Q: What surface of the target does this binder cover?

A: The target is 4a-hydroxytetrahydrobiopterin dehydratase from Synechococcus. The binder, a nanobody, lies across a helical face, a neighbouring strand and loop, and the end of the chain. All structures and binding outcomes here are computational estimates, and none has been measured.

Q: The target sequence is: MALEEAAINTKLQELGTGWQRHGKRLVLCGTFRNFVDAMAFAQAITPLAESQGHHPDLEIGWGRCTVLLTTHDAGGLTEKDFNLAKAIDCIR

The starting nanobody is: QWQLVESGGGLVQAGGSLRLSCTASGFTFSERSMGWYRQTAGNEREWVAAISTGGRTAYADSVKGRFTISRDNAKNTVYLQMNSLKPEDTAVYYCAAGFKRDPGGYYTPYYWGQGTPVTVSS

Backbone model:
Amino acid sequence: MALEEAAINTKLQELGTGWQRHGKRLVLCGTFRNFVDAMAFAQAITPLAESQGHHPDLEIGWGRCTVLLTTHDAGGLTEKDFNLAKAIDCIR
Amino acid sequence: QWQLVESGGGLVQAGGSLRLSCTASGFTFSERSMGWYRQTAGNEREWVAAISTGGRTAYADSVKGRFTISRDNAKNTVYLQMNSLKPEDTAVYYCAAGFKRDPGGYYTPYYWGQGTPVTVSS
């Protein structure tokens, strides 16, 4: 089930710098010197997502990889979103 | 040239323990998050554990409570203590150095080690 607002605010404070809440999504914008490095970041996230059975949407361009987390079937943010965000914080 | 060298792998019986080490050189170890991954033949690498520059840790559900990641910045070394080992833990284990932001705000690339094999017999 989607988390209530107070829980979301508490968990957001526990995340590393750069995570922002945009409505029902957590967003992290990574900046890179080229496309190869942006793709490498996306690829490094893959095994974290597979391990947790929870996957982000990714927007990738030259020098940019944006990570977007939400739990679609809950219609908002859940523990799974924050658990994956914490794992991503440990590879950056 | 950067380098990551894993050691401590081997053969162990189920229920046993191993401690893996990964020693880094050629980059500033204390400025990078570190992690452990594992891979069996024919499969993609599986994330196992990570530790941030500040010492925060994260674990895959399959190893929580059994594995502990730690780091010693004075020795440029990250460790994986593996307890209560199961045959399913059999894999080649790789350490990795995570992304670092440079002063311009850009992330620098991820580095991988060569791997150390672990076999857990039943």
């Amino acid at each position: 089930m989607a988390l209530e607002e107070a829980a979301i605010n508490t968990k957001l404070q526990e995340l590393g710098t750069g995570w922002q809440r945009h409505g029902k999504r957590l967003v992290l914008c990574g900046t890179f010197r080229n496309f190869v490095d942006a793709m490498a970041f996306a690829q490094a996230i893959t095994p974290l997502a597979e391990s947790q059975g929870h996957h982000p949407d990714l927007e990738i361009g030259w020098g940019r990889c944006t990570v977007l987390l939400t739990t679609h079937d809950a219609g908002g943010l859940t523990e799974k979103d924050f658990n994956l965000a914490k794992a991503i914080d440990c590879i950056r | 040239q950067w380098q990551l060298v894993e050691s401590g792998g081997g053969l162990v019986q189920a229920g046993g323990s191993l401690r893996l080490s990964c020693t880094a050189s050629g980059f500033t170890f204390s400025e990078r998050s570190m992690g452990w991954y594992r891979q069996t033949a024919g499969n993609e690498r599986e994330w196992v554990a990570a530790i941030s520059t500040g010492g925060r840790t994260a674990y895959a559900d399959s190893v929580k409570g059994r594995f502990t990641i730690s780091r010693d910045n004075a020795k440029n070394t990250v460790y994986l203590q593996m307890n209560s080992l199961k045959p399913e833990d059999t894999a080649v284990y790789y350490c990795a150095a995570g992304f670092k932001r440079d002063p311009g705000g850009y992330y620098t690339p991820y580095y991988w080690g060569q791997g150390t094999p672990v076999t857990v017999s039943s």

Numbering runs sequentially along each chain, with no antibody scheme. In the binder, M34 of CDR1 grazes target C90, and P103 of CDR3 has no steady contact. Does M34→W/P103→R sacrifice binding strength?

A: No, predicted strength improves, and this mutant becomes the parent for further mutations. W34 still only grazes target C90, and R103 finds no steady partner. Elsewhere, binder S33 gains a hydrogen bond to the backbone of target I91, and binder A58 meets target C90. The benefit may be indirect, and neither mutation can be credited alone.

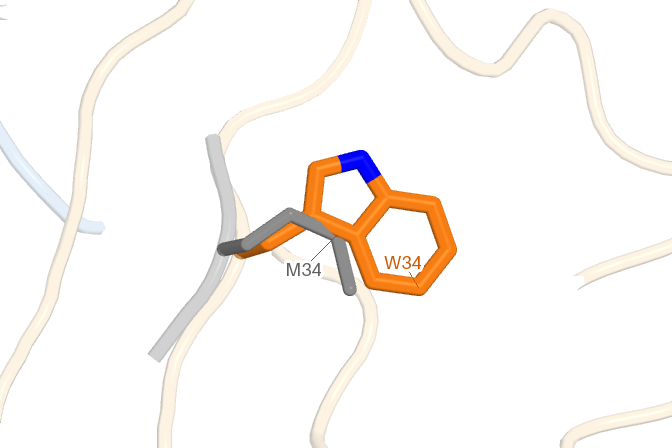
M34→W is shown with the old side chain gray and the new one orange; target residues, blue in close-ups, are too distant to appear. Each close-up shows one of several predicted models, with close polar atoms joined by dashes; the text counts only contacts that most of the models share.

Q: In CDR2, S52 rests against target C90, while R56 brushes target D89 and C90. Tell me whether S52→I/R56→L leaves binding better or worse than the parent's.

A: Far worse, by prediction, so the parent stays. No reliable pose emerges, leaving no contacts to explain the loss.

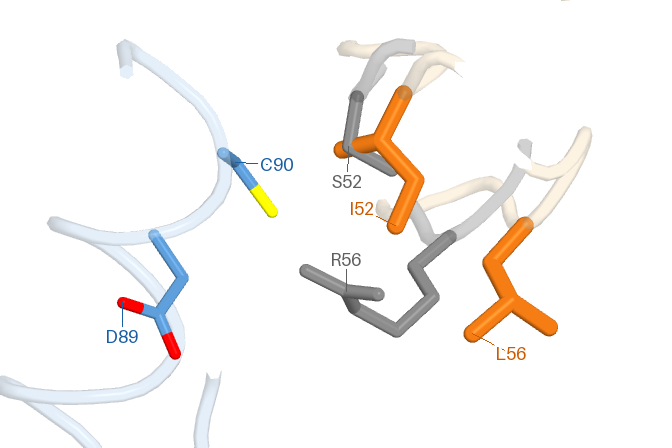
S52→I/R56→L is shown beside target D89 and C90.

Q: Binder S33 touches target I91 and hydrogen-bonds to the backbone of target C90, I91 and R92, while binder R56 skims target D89 and C90. Is S33→G/R56→Y a gain, a loss or neutral?

A: A predicted gain, and both mutations carry forward. G33 makes a backbone hydrogen bond with target R92, and Y56 lies against target K86, A87 and C90. Other contacts shift, with binder Y59 gaining a hydrogen bond to target S51 and binder Y37 leaving target P47. A broad ring may cover this helix better than a flexible arginine, though the glycine could matter too.

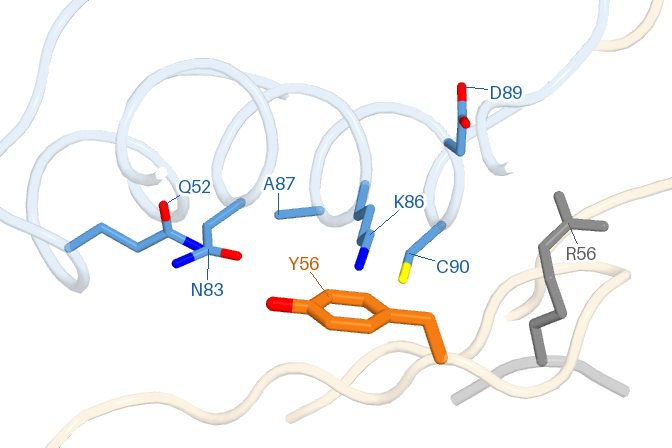
R56→Y is shown with target residues including K86, A87 and C90.

Q: In CDR3, Y107 contacts target G30, F32 and R92, and hydrogen-bonds to target R92 and, backbone to backbone, T31. Binder P109 touches target D37. Does Y107→H/P109→A cost binding strength?

A: Yes, a great deal in the model, and the mutant is dropped. Neither new residue holds a steady contact. The smaller side chains probably fail to seat this part of CDR3 on the target.

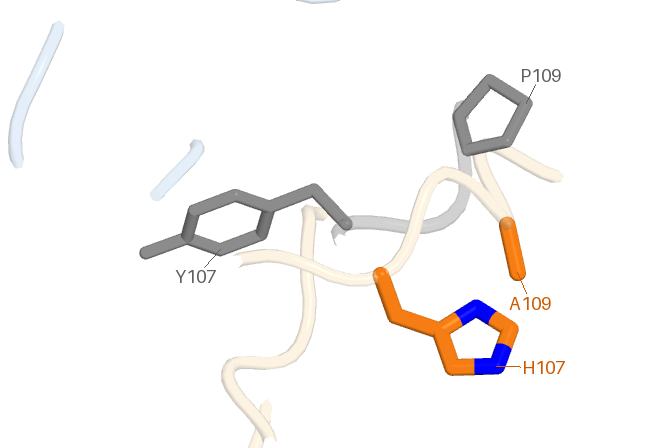
Y107→H/P109→A is shown with the old binder laid onto the new pose and no target residue near enough to draw.

Q: Binder Y106 lies along target T31, F32 and R33, and Y107 spans target G30 to F32 and R92. Does Y106→F/Y107→E bind better or worse than the parent?

A: Much worse, as computed. F106 keeps target F32 and R33 but loses T31. E107 retains the backbone bond and touches target F32, but gives up G30 and R92. Glutamate might seem a natural partner for arginine, yet it apparently cannot replace the ring here. The hydroxyl lost at 106 may also contribute.

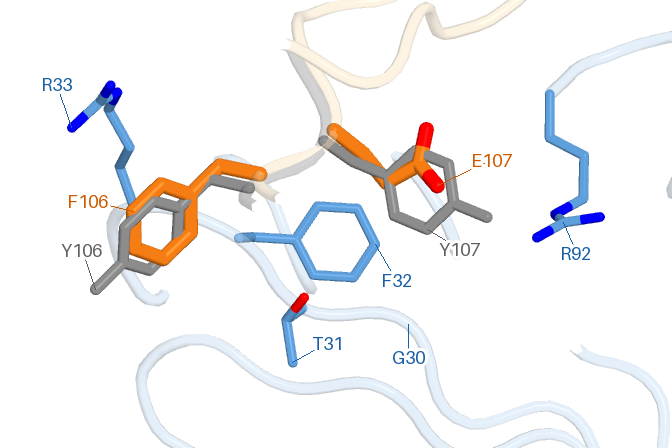
Y106→F/Y107→E is shown with target G30, T31, F32, R33 and R92.

Q: In the current parent, W34 makes a backbone hydrogen bond with target C90, and Y110 of CDR3 sits against target A44 and I91. Label W34→M/Y110→G as gain, loss or neutral.

A: Gain, in the prediction, making this the new parent, with its original methionine restored. M34 only grazes target C90, and G110 has no steady contact. Framework residues Y37 and W47 regain target P47 and S51, respectively, while binder G33, S52 and Y56 lose contacts with target R92, D89 and A87. Shedding bulk may let the framework settle closer, but the contacts do not clearly explain the gain.

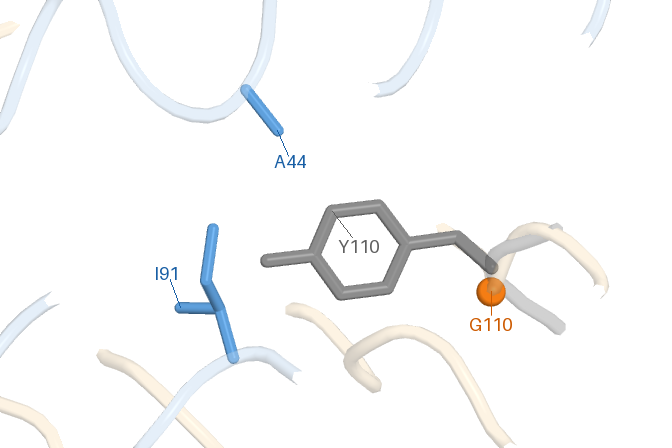
Y110→G is shown beside target A44 and I91.

Q: Binder Y106 covers target T31 to R33, and P109 meets target D37. Does Y106→D/P109→E sacrifice strength?

A: Yes, predicted strength falls sharply, and the mutant cannot be placed with confidence. Losing an aromatic surface and bringing a negative charge toward target D37 are both plausible causes.

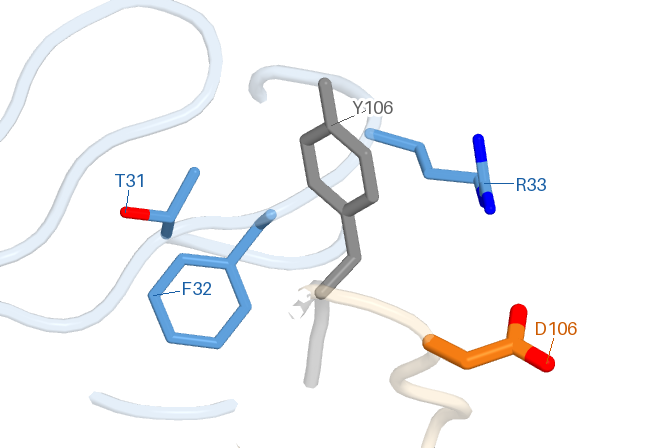
Y106→D, laid onto the parent's pose, is shown with target T31, F32 and R33.

Q: Binder G33 now just brushes target C90, while Y107 bridges the target's strand and R92. Tell me whether G33→I/Y107→E makes binding better or worse.

A: Far worse, in the model, with no dependable pose. Both mutants with glutamate at 107 fare badly, which suggests the tyrosine matters, although isoleucine could also crowd position 33.

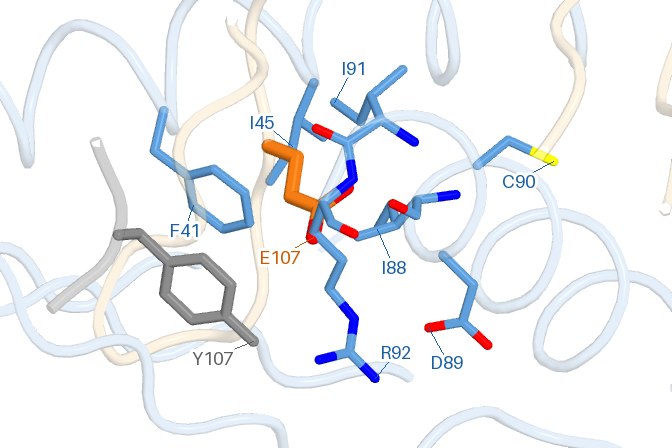
Y107→E, laid onto the parent's pose, is shown with target residues including F41, I91 and R92.

Q: Binder D102, in CDR3, forms a salt bridge with target R33, and binder G33 skims target C90. How would you label G33→L/D102→E: gain, loss or neutral?

A: A large predicted loss, again without a trustworthy pose. Leucine may not fit beside the end of the target chain, or the longer acid may misalign the salt bridge despite keeping its charge.

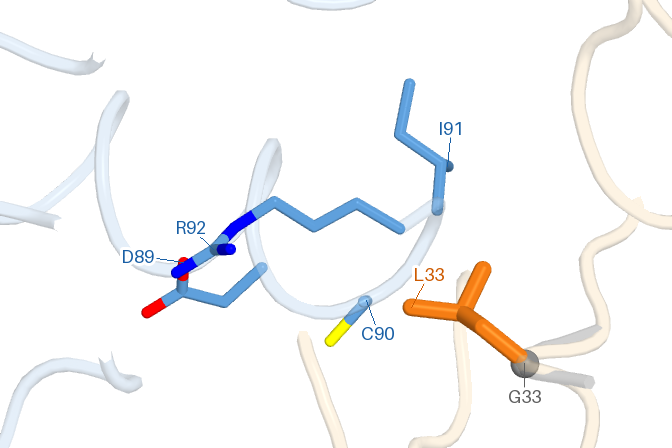
G33→L, laid onto the parent's pose, is shown with target D89, C90, I91 and R92.

Q: Binder Y56 now only grazes target C90, and P109 rests on target D37. Does Y56→R/P109→Y give up binding strength?

A: Yes, the computed drop is large. R56 makes only glancing contact with target E14 and C90, and Y109 touches target A40 instead of D37. Proline's rigid backbone may help shape CDR3, but the reversal at 56 could share the blame.

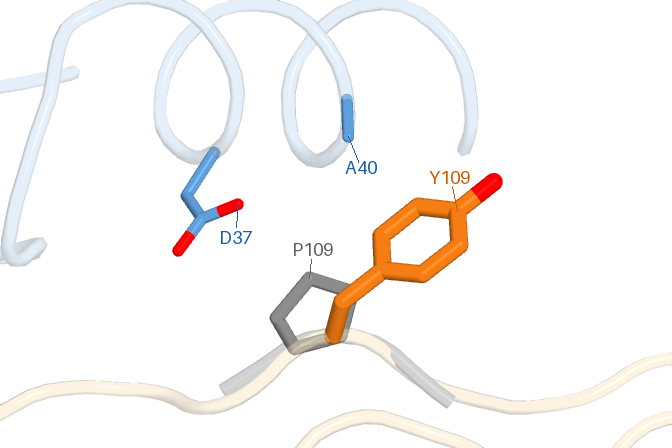
P109→Y is shown beside target D37 and A40.

Q: In CDR3, G98 lightly touches target I91, and Y106 runs along target T31 to R33. Is G98→L/Y106→E better or worse than the parent?

A: It is expected to bind far worse, and its placement is uncertain. Leucine may be too large for position 98, and an acid at 106 again seems a poor substitute for the ring, even near target R33.

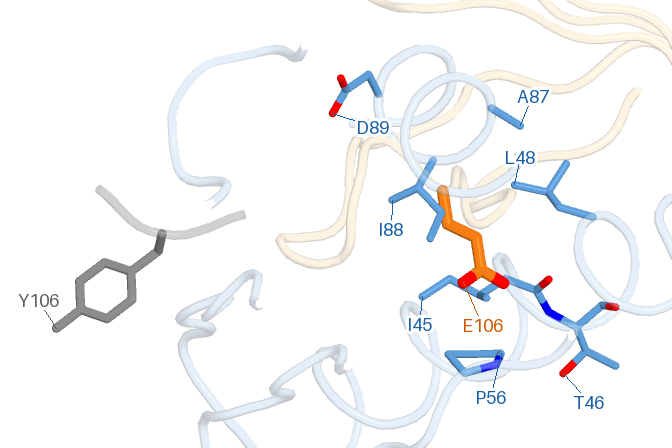
Y106→E, laid onto the parent's pose, is shown with target residues including I45, L48 and I88.

Q: Binder F99, in CDR3, nestles among target F32, A40 and F41, with a backbone hydrogen bond to target I91. Binder Y106 covers target T31 to R33. Label F99→V/Y106→M as gain, loss or neutral.

A: Loss, and a heavy one by prediction. V99 keeps the backbone bond and touches target F41 and R92, but misses F32 and A40. M106 retains the tyrosine's partners, yet binder D102 loses its salt bridge to target R33. Valine probably underfills the hydrophobic patch, though either mutation could disturb the loop.

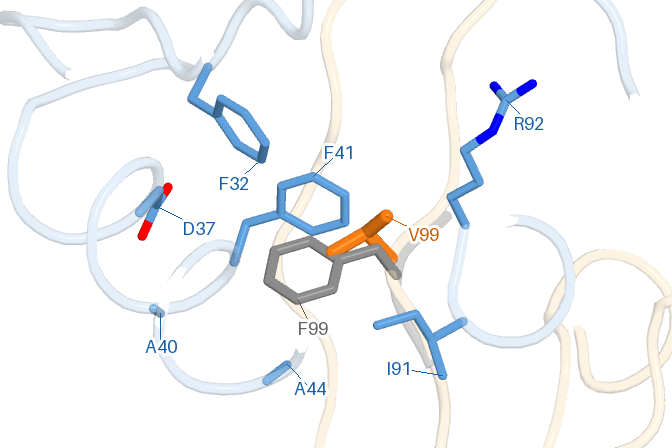
F99→V is shown with target residues including F32, A40, F41 and R92.

Q: In CDR2, S52 contacts target C90, and A58 contacts target A87. Does S52→Y/A58→Y sacrifice binding strength?

A: Yes, modelled strength is much lower. Y52 reaches target D89 and C90, and Y58 reaches target K86, A87 and C90, so the contacts alone do not explain it. Two added rings may strain the fit against this helix.

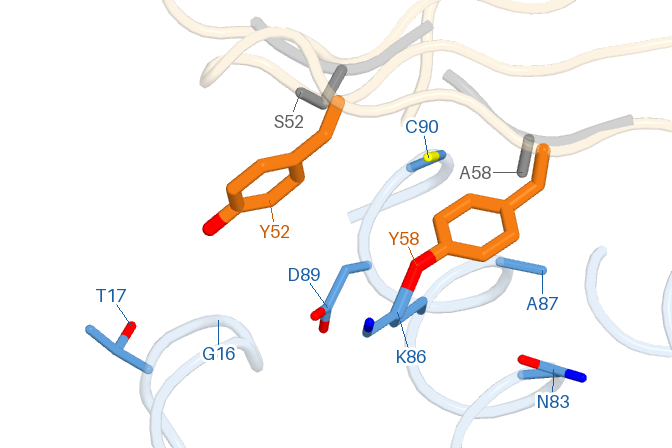
S52→Y/A58→Y is shown with target residues including K86, A87, D89 and C90.

Q: Binder G98 brushes target I91, and F99 sits on target F32, A40 and F41. Tell me whether G98→A/F99→W binds better or worse.

A: Neither; predicted binding looks about equal, and the parent is retained. A98 rests against target I91, while W99 keeps the phenylalanine's contacts and backbone bond and adds target D37. The patch seems to accept a larger aromatic side chain, at least alongside alanine.

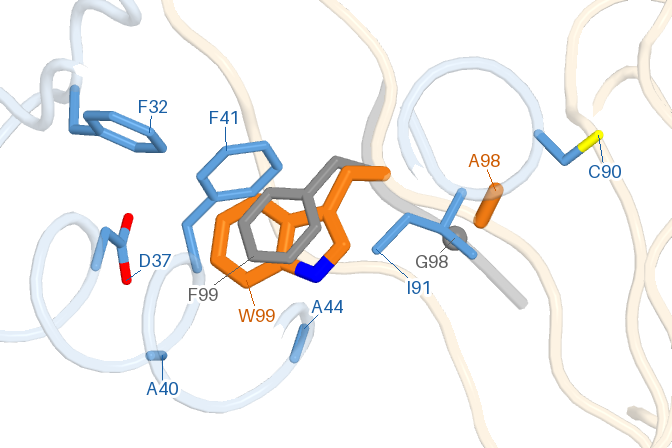
G98→A/F99→W is shown with target residues including F32, D37, A40, F41 and I91.

Q: With binder S52 against target C90 and F99 on that same patch, is S52→G/F99→L a gain, a loss or neutral?

A: A large computed loss. G52 scarcely reaches target C90. L99 keeps the backbone bond and target F32 and F41, but loses A40. Hydrophobicity without a broad ring may be insufficient, though removing the serine could also hurt.

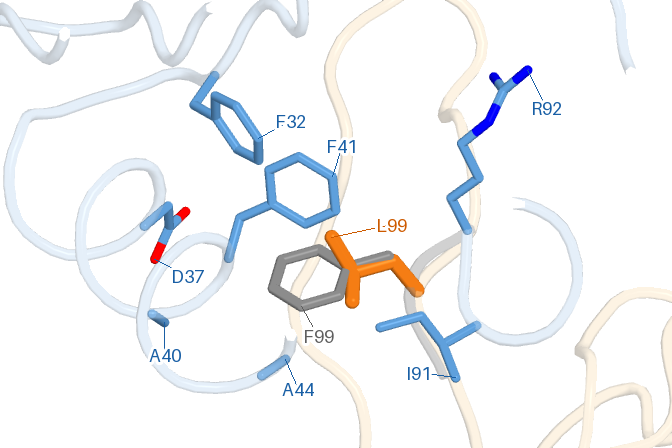
F99→L is shown with target residues including F32, A40 and F41.

Q: Binder F99 and Y107 share target F32, the former also touching target A40 and F41, the latter G30 and R92. Does F99→I/Y107→Q cost strength?

A: Yes, predicted strength drops steeply, and no convincing pose remains. Removing both rings probably deprives CDR3 of its hold around target F32.

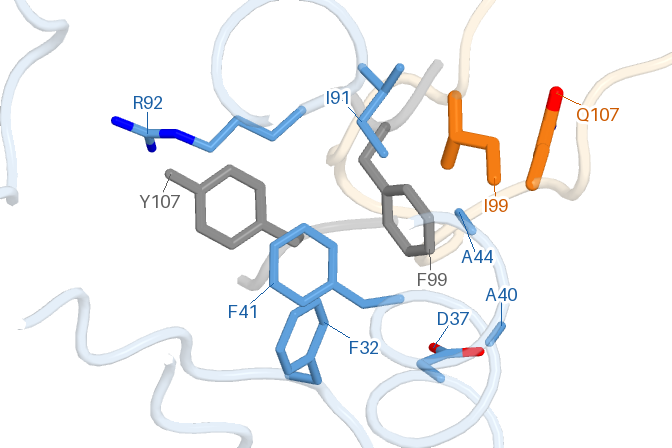
F99→I/Y107→Q, laid onto the parent's pose, is shown with target residues including F32, F41 and R92.

Q: Which design is best overall?

A: The parent left by W34→M/Y110→G. It differs from the start by S33→G/R56→Y/P103→R/Y110→G, has a confidently modelled interface, and is predicted to bind far better. Its sequence is: QWQLVESGGGLVQAGGSLRLSCTASGFTFSERGMGWYRQTAGNEREWVAAISTGGYTAYADSVKGRFTISRDNAKNTVYLQMNSLKPEDTAVYYCAAGFKRDRGGYYTPGYWGQGTPVTVSS

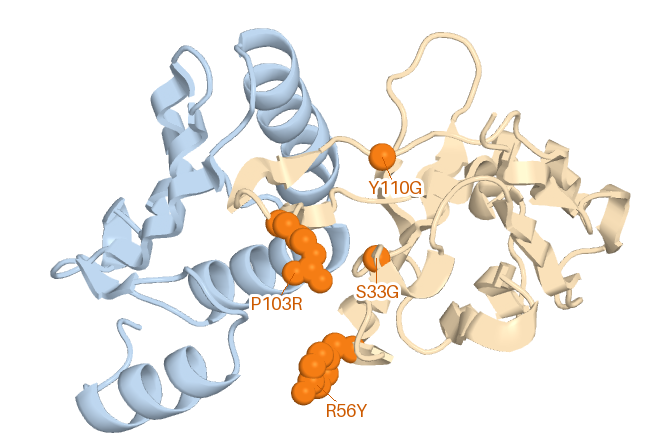
The whole final complex is shown with the target pale blue, the binder pale orange, and side chains that differ from the start as orange spheres.

Q: What does this target want from a binder?

A: The predictions favor an aromatic CDR3 gathered around target F32. That means phenylalanine or tryptophan at binder 99 and tyrosines at 106 and 107, with backbone hydrogen bonds from 99 to target I91 and from 107 to target T31. They also favor keeping binder D102 opposite target R33 and binder P109 against target D37.

On the helices, framework Y37 and W47 cover the area around target P47, while the small binder residues A50, S52 and A58 fit against target C90 and A87. The favored design also has glycines at 33 and 110, tyrosine at 56 and arginine at 103, though these end up making little direct contact.

The predictions argue against aliphatic residues at binder 99, acids at 106 or 107, replacing P109, and bulk at 33, 52, 58 or 98. Because every mutant combines two mutations, each preference at a single position remains an inference.